The target is the sensory transduction regulator from Corynebacterium.

Target sequence: MKQTNLDRVRDYFQAQEWTYTDAEDPDTIKTVFAGIAMDISYTSNTIVLFTTIGVAEIKASRFGDVLEFCEQFNNARSFPTAIAIEEPERDLAALGISYALPCQWQHTDEQFRDFLDRGILGVVNTAKAFLSEFAPEVLRQLPE

Starting minibinder sequence: MREPLLTFINPSGNPAVLFKKDGKIIVIFFDDKDDPDDYYAMVMDGKKKIFYDSEDFDEDKYLN

The two are predicted to dock like this:
């Protein structure tokens, strides 16, 4: 049976001794980098990295501020994508961050790993940029 | 349970929450939003990361 592109992610993680766990969905793994928990999924020939981050002091009433951050961030960068997310049941204005790696053609192992590395770093750095602006005291408590 | 530093609301499942206790980072991944005892935990101490099922996780040490 052919290796899936998510299996390539698992193989890379195992080779790097990076920790992950499988989600209930067999096409998704969960991992943490620098204190940022993210999903890595394989669907429609695309690897997608995604996280949604809430901080208790960033209340739902601040949704407009988070939206403005996302608009400015997205205008200045080609990836990842930042999106403002309302979580009214939790009284949070959250940040969504996504990165997509199209896999309709086969990448070499070197290309795949480089794109994956860039995606992971992009998600982490976007989360840190958000926290630097909205909750710098929380950012200071996260691992490097 | 104390107040988390971060909450993750990822589409793959139930929320996860991050705490810091005694210099360690703890991430709790809930497996069932209706059962707070159904979870697994990742504990980071420096570069070492260890996952625990809720049965094996010492809540008194890390969450209280």
């Amino acid at each position: 049976m052919k290796q899936t592109n998510l299996d390539r992610v698992r193989d890379y993680f195992q080779a790097q001794e990076w920790t992950y766990t499988d989600a209930e969905d067999p096409d998704t793994i969960k991992t943490v980098f620098a204190g940022i928990a993210m999903d890595i999924s394989y669907t429609s020939n695309t690897i997608v990295l995604f996280t949604t981050i809430g901080v208790a002091e960033i209340k739902a009433s601040r949704f407009g501020d988070v939206l403005e951050f996302c608009e400015q961030f997205n205008n200045a960068r080609s990836f990842p994508t930042a999106i403002a997310i309302e979580e009214p049941e939790r009284d949070l204005a959250a940040l969504g961050i996504s990165y997509a790696l199209p896999c309709q053609w086969q990448h070499t192992d070197e290309q795949f790993r480089d794109f994956l590395d860039r995606g992971i770093l992009g998600v982490v750095n976007t989360a840190k940029a958000f926290l630097s602006e909205f909750a710098p005291e929380v950012l200071r408590q996260l691992p490097e | 349970m104390r107040e988390p530093l971060l909450t993750f609301i990822n589409p793959s499942g139930n929320p996860a929450v991050l705490f810091k206790k005694d210099g360690k980072i703890i991430v709790i991944f809930f497996d069932d939003k209706d059962d707070p005892d159904d979870y697994y935990a990742m504990v980071m101490d420096g570069k070492k990361k260890i996952f625990y099922d809720s049965e094996d996780f010492d809540e008194d040490k890390y969450l209280n």

All structures and binding changes here are predicted by computation, not measured.

## Round 1: F8Y

What does F8Y, adding a hydroxyl in the binder's first strand, do?

Prediction: It ranks worse, and the start remains the parent, the design that each edit builds on. Binder F8 rests against target I36, A37 and I53, whereas the tyrosine variant cannot be placed reliably. This nonpolar patch probably offers a hydroxyl no partner.

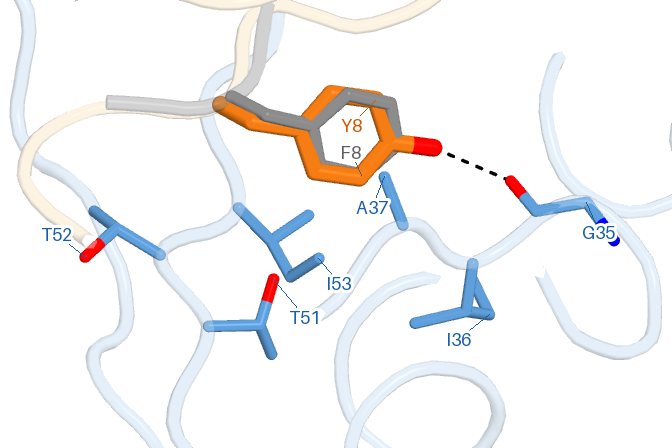
F8Y near target I36, A37 and I53, with the old side chain gray, the new one orange and target residues blue. These views use one predicted model apiece and draw its polar contacts as dashes; the discussion ignores those that don't recur across predictions.

## Round 2: V17Y

How does the larger side chain of V17Y fare in the second strand?

Prediction: It ranks better and becomes the parent. Binder V17 has no lasting contact with the target, but Y17 hydrogen bonds to target R90, suggesting that the extra reach and polar tip matter. Elsewhere, binder D31 gains a salt bridge to target K30, and binder Y40 a hydrogen bond to target T21.

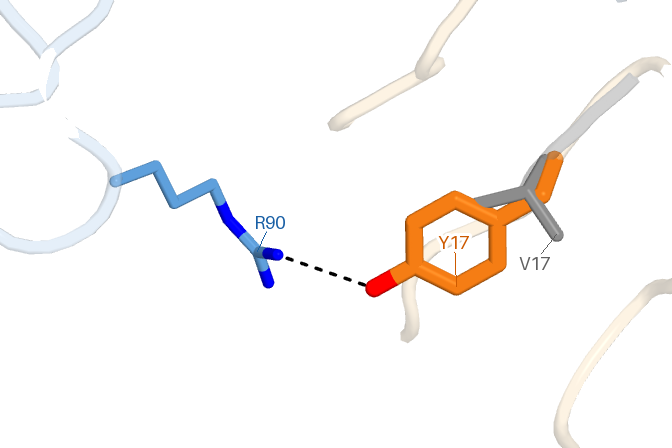
V17Y beside target R90.

## Round 3: L6F

What happens when L6F puts a ring into the first strand?

Prediction: The edit is severely damaging and is dropped. Binder L6 nestles among target L131, V138 and L142, and with phenylalanine no dependable bound arrangement emerges. Both residues are hydrophobic, so size or shape is the likely problem.

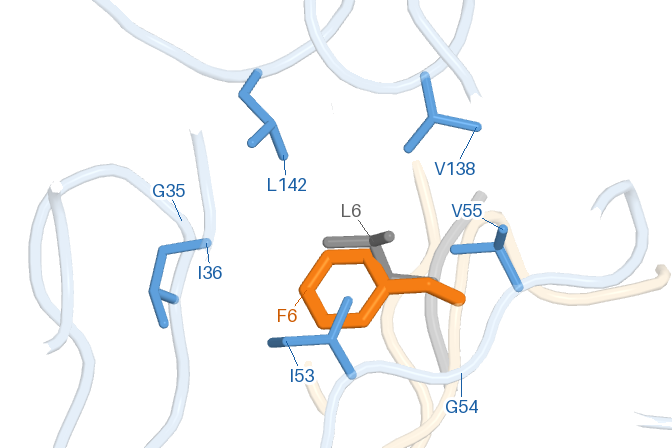
L6F among target I36, I53, V138 and L142.

## Round 4: F8Y

How does F8Y fare now that the parent carries Y17?

Prediction: It ranks far worse, so F8 stays. The phenylalanine still lies against target I36, A37 and I53, and tyrosine again leaves the binder's placement uncertain. Y17 apparently cannot offset a polar group in this patch.

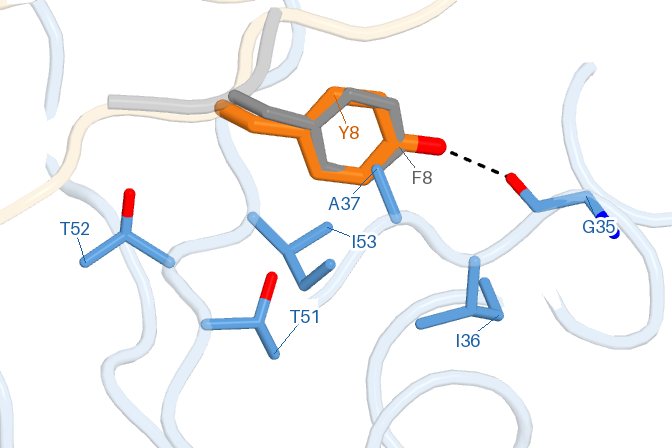
F8Y with target I36, A37 and I53.

## Round 5: N10H

What comes of N10H at the end of the first strand?

Prediction: The variant ranks worse and is set aside. Binder N10 hydrogen bonds to target T51 and the backbone of target A37 and T52, while H10 bonds to target D39 instead. Binder S12 loses its bonds to that aspartate, and binder D31 its salt bridge to target K30. The bulkier ring seems to disturb a compact polar network.

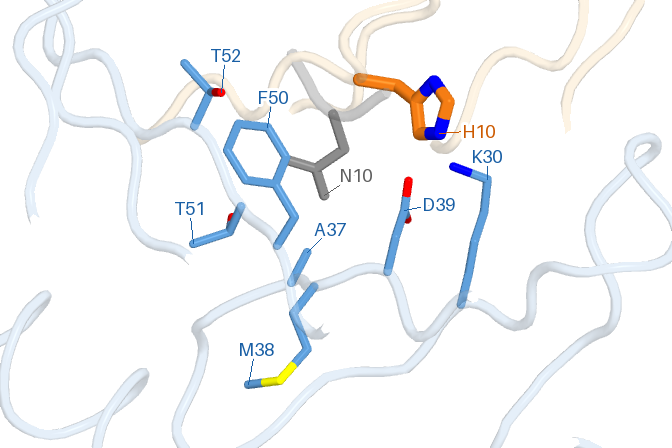
N10H amid target K30, A37, D39, T51 and T52.

## Round 6: K49D

Does reversing a charge in the fifth strand, K49D, matter?

Prediction: The edit is tolerated without gain, and the parent keeps K49. A hydrogen bond to the backbone of target V32 gives way to a hydrogen bond and packing with target T19. Binder V27, F29 and M42 gain contacts while binder I9 and N10 lose some, so the changes may cancel.

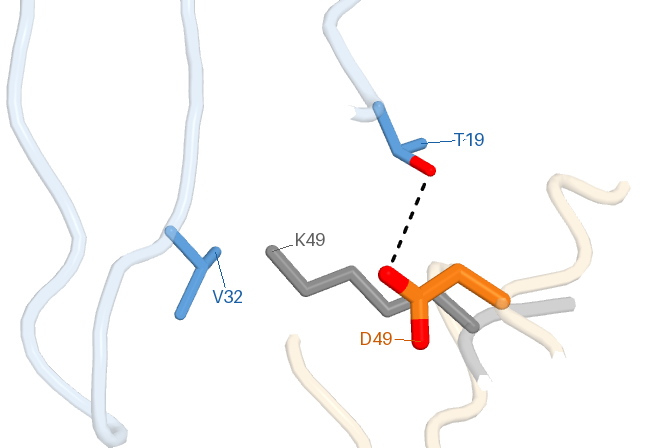
K49D near target T19 and V32.

## Round 7: M42F

What does M42F, a flexible chain exchanged for a ring, do in the fourth strand?

Prediction: It is advantageous and is carried forward. Binder M42 touches target V32, whereas F42 covers both V32 and T19 of the target. The broad ring plausibly suits this strand surface. Meanwhile, binder N10 loses contacts with target A37 and D39, and binder D31 ends up near the similarly charged target E24.

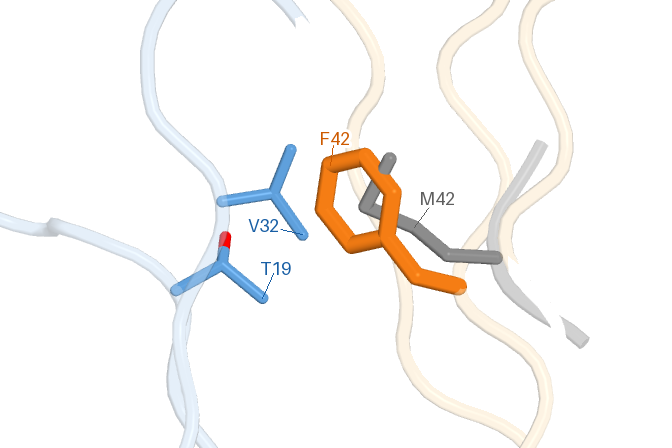
M42F with target T19 and V32.

## Round 8: D31K

How does the charge reversal D31K play out in a binder loop?

Prediction: The variant ranks better and takes over as parent. Where D31 puts a negative charge beside target E24, K31 lies against that glutamate and forms a salt bridge. Turning repulsion into attraction is the likely benefit. Binder Y40 also gains hydrogen bonds to target E24 and the backbone of target D22.

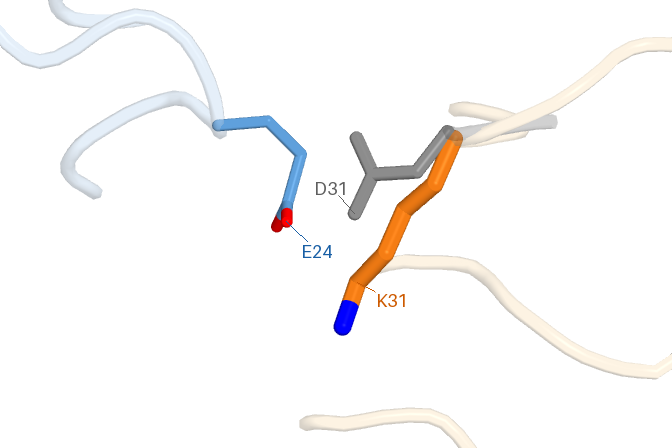
D31K next to target E24.

## Round 9: L18R

What follows from L18R in the second strand?

Prediction: This edit is highly damaging, and L18 remains. The leucine sits against target G35 and L142, while the arginine variant yields no trustworthy complex. A long, charged side chain is probably hard to accommodate on this close, nonpolar surface.

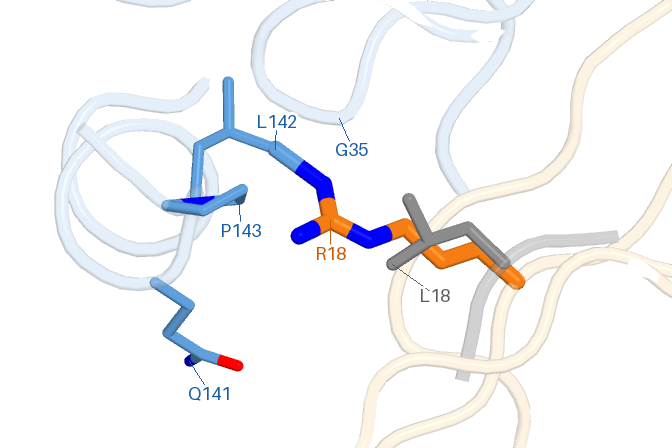
L18R near target G35, Q141, L142 and P143.

## Round 10: K20S

Does shortening a second-strand side chain with K20S change anything?

Prediction: The ranking hardly moves, and the parent stands. Binder K20 lies along target Q141 and hydrogen bonds to its backbone, whereas S20 only grazes it. Those lysine contacts appear to contribute little.

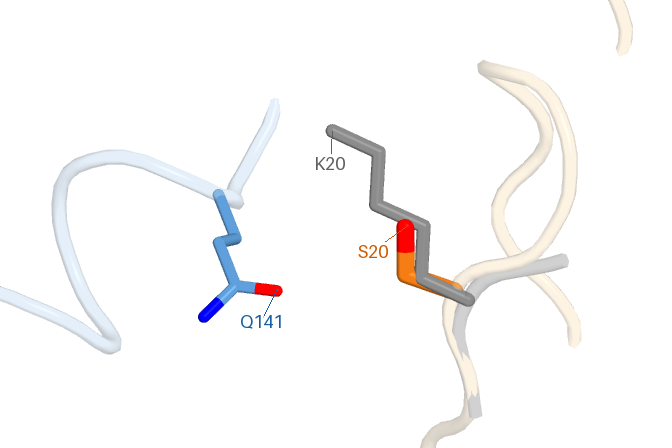
K20S beside target Q141.

## Round 11: F42L

What if F42L puts a branched side chain in the fourth strand?

Prediction: It ranks worse, so F42 is retained. Leucine keeps the contact with target V32 but not with target T19, and binder K49 loses its backbone hydrogen bond to that threonine. Methionine also misses T19 in the earlier parent, which supports the idea that the ring's wider coverage counts.

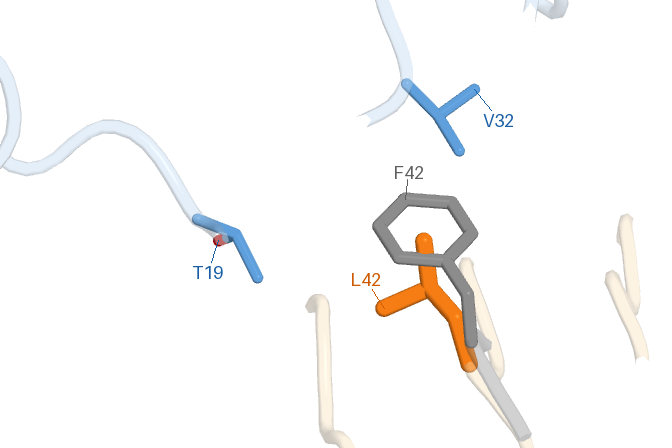
F42L with target T19 and V32.

## Round 12: F51Y

How is an extra hydroxyl, F51Y, received in the fifth strand?

Prediction: It is damaging and is not kept. Binder F51 spreads over target T19, Y20, T21 and T31, but Y51 holds only T21. Binder F42 picks up contacts with target Y20, T21 and T31, apparently without making up the loss. The hydroxyl may push the ring out of its seat.

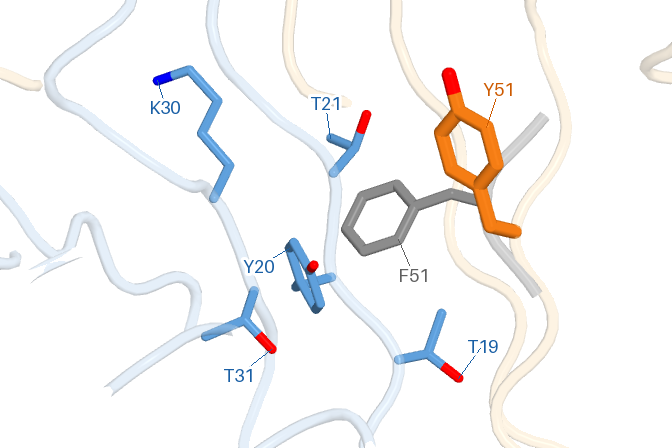
F51Y near target T19, Y20, T21 and T31.

## Round 13: N10D

What does a negative charge in the first strand, N10D, bring?

Prediction: The design ranks better, and D10 joins the parent. By this stage binder N10 only brushes target K30 and D39. Aspartate forms a salt bridge with K30, which seems to outweigh its closeness to the negative D39. Unlike histidine, it also preserves the small shape of asparagine.

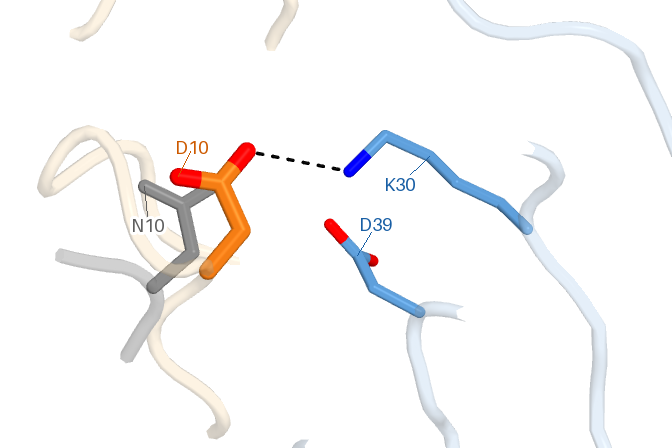
N10D with target K30 and D39.

## Round 14: K20Q

How does K20Q, neutral but fairly long, compare with the parent?

Prediction: The two rank about level, and K20 stays. Glutamine gives up the hydrogen bond to the backbone of target Q141 and scarcely meets that residue, while binder L5 gains contact with target V138. As with serine, the lysine's bond looks dispensable.

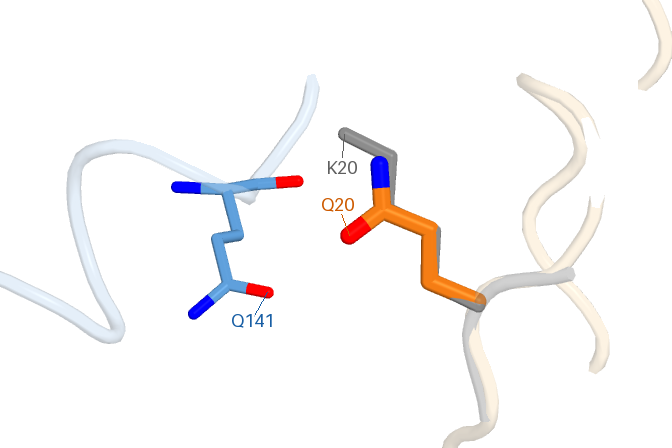
K20Q beside target Q141.

## Round 15: I25L

Does moving a branch point with I25L matter in the third strand?

Prediction: The swap is neutral and is not adopted. Either side chain rests on target P143, which suggests that this contact accepts both shapes. Binder T7, I9 and L18 lose some packing at no evident cost.

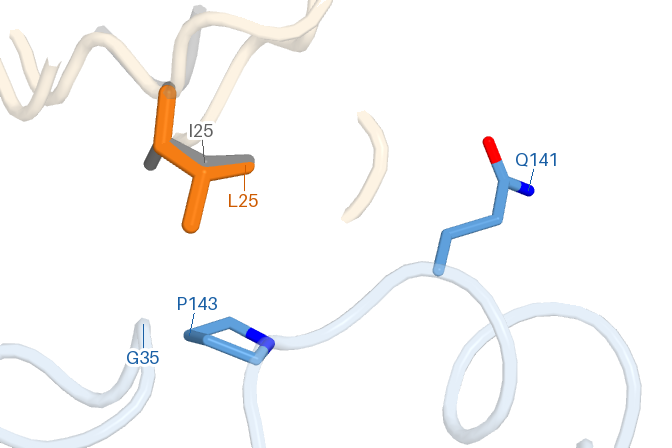
I25L near target G35, Q141 and P143.

## Round 16: I9K

What results when I9K places a positive charge in the first strand?

Prediction: It is tolerated but no better, leaving I9 in place. Lysine keeps the packing and backbone hydrogen bond with target T52 and adds salt bridges to target E87 and E89. It also approaches the positive target R90, which may cancel the attraction.

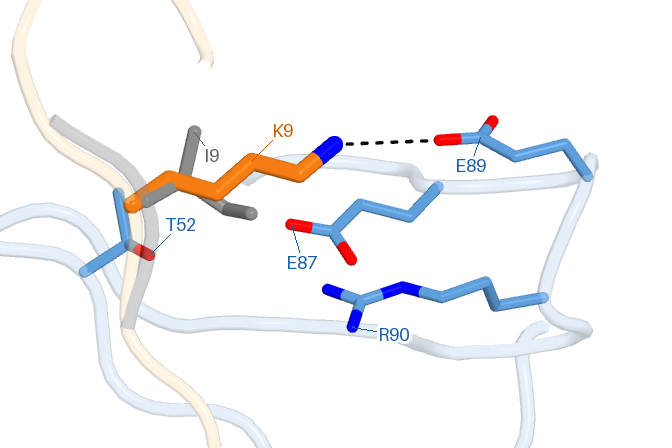
I9K among target T52, E87, E89 and R90.

## Round 17: V27R

What is the effect of V27R in the third strand?

Prediction: The variant ranks far worse and is discarded. Binder V27 presses on target V32, whereas R27 reaches target A37 and hydrogen bonds to the backbone of target G35. Binder F8 loses its hold on target I36 and A37, so arginine probably disrupts hydrophobic packing worth more than its new bond.

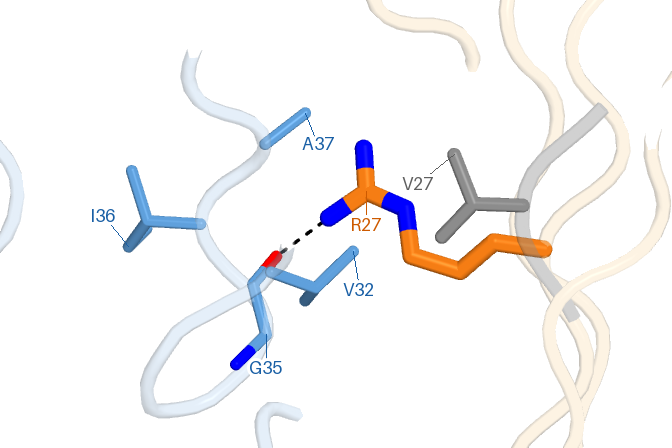
V27R near target V32, G35, I36 and A37.

## Round 18: T7I

How does T7I, making a first-strand position nonpolar, fare?

Prediction: It ranks about the same, and the parent keeps T7. Side-chain contact moves from target G54 to target L92, while the hydrogen bond between the binder's backbone and that of G54 persists. That bond needs no particular side chain, which may explain the tolerance.

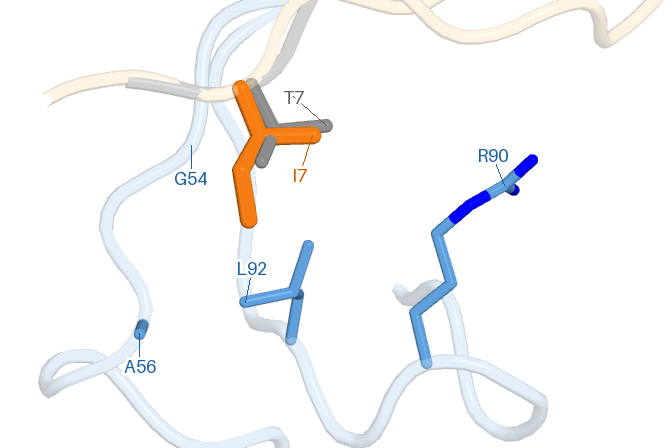
T7I with target G54, A56, R90 and L92.

## Round 19: L5I

What does L5I do near the start of the first strand?

Prediction: The ranking is essentially unchanged, so L5 stays. Both isomers lean on target Q141, although binder K20 loses its packing there. The exact branching seems unimportant at this position.

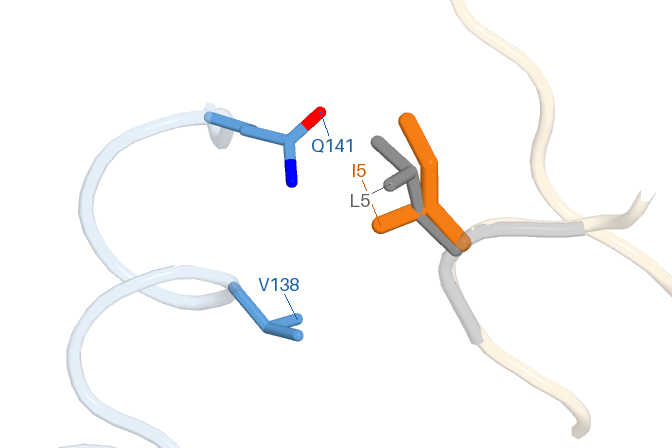
L5I near target V138 and Q141.

## The best design

The best design is the parent from round 13, carrying N10D+V17Y+D31K+M42F. It ranks far better than the start, and its interface is predicted with confidence.

Final sequence: MREPLLTFIDPSGNPAYLFKKDGKIIVIFFKDKDDPDDYYAFVMDGKKKIFYDSEDFDEDKYLN

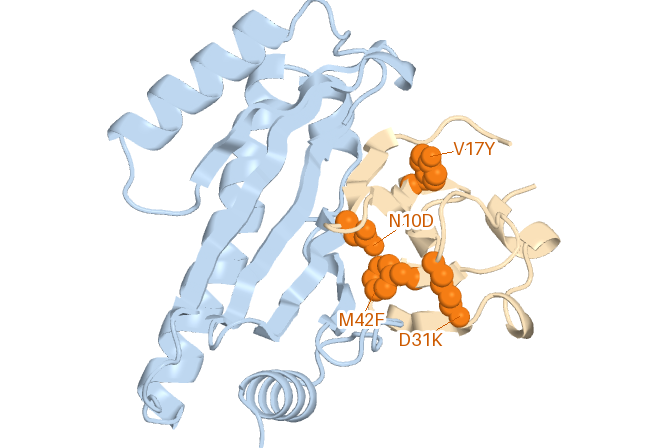
The whole final complex, with the target pale blue, the binder pale orange and side chains that differ from the start as orange spheres.

## What does this target want from a binder?

The predictions favor a first strand whose backbone hydrogen bonds to target T52 and G54, supported by closely fitted hydrophobic side chains. Binder L6 meets target L131, V138 and L142, and binder F8 meets target I36, A37 and I53. Binder L18 covers target G35 and L142, and binder V27 covers target V32. On the surface around target T19, phenylalanine is the preferred residue of those tried at binder positions 42 and 51.

Around this core, the predictions favor matched polar partners: a small acid at binder position 10 for target K30, a tyrosine at 17 for target R90, and a positive charge at 31 for target E24. Binder positions 5, 7, 9, 20, 25 and 49 accept the edits tried without improving, even when new salt bridges form at position 9.

The changes expected to weaken binding most are arginine at binder position 18 or 27, phenylalanine at 6 and tyrosine at 8. Histidine at 10, leucine at 42 and tyrosine at 51 are also disfavored.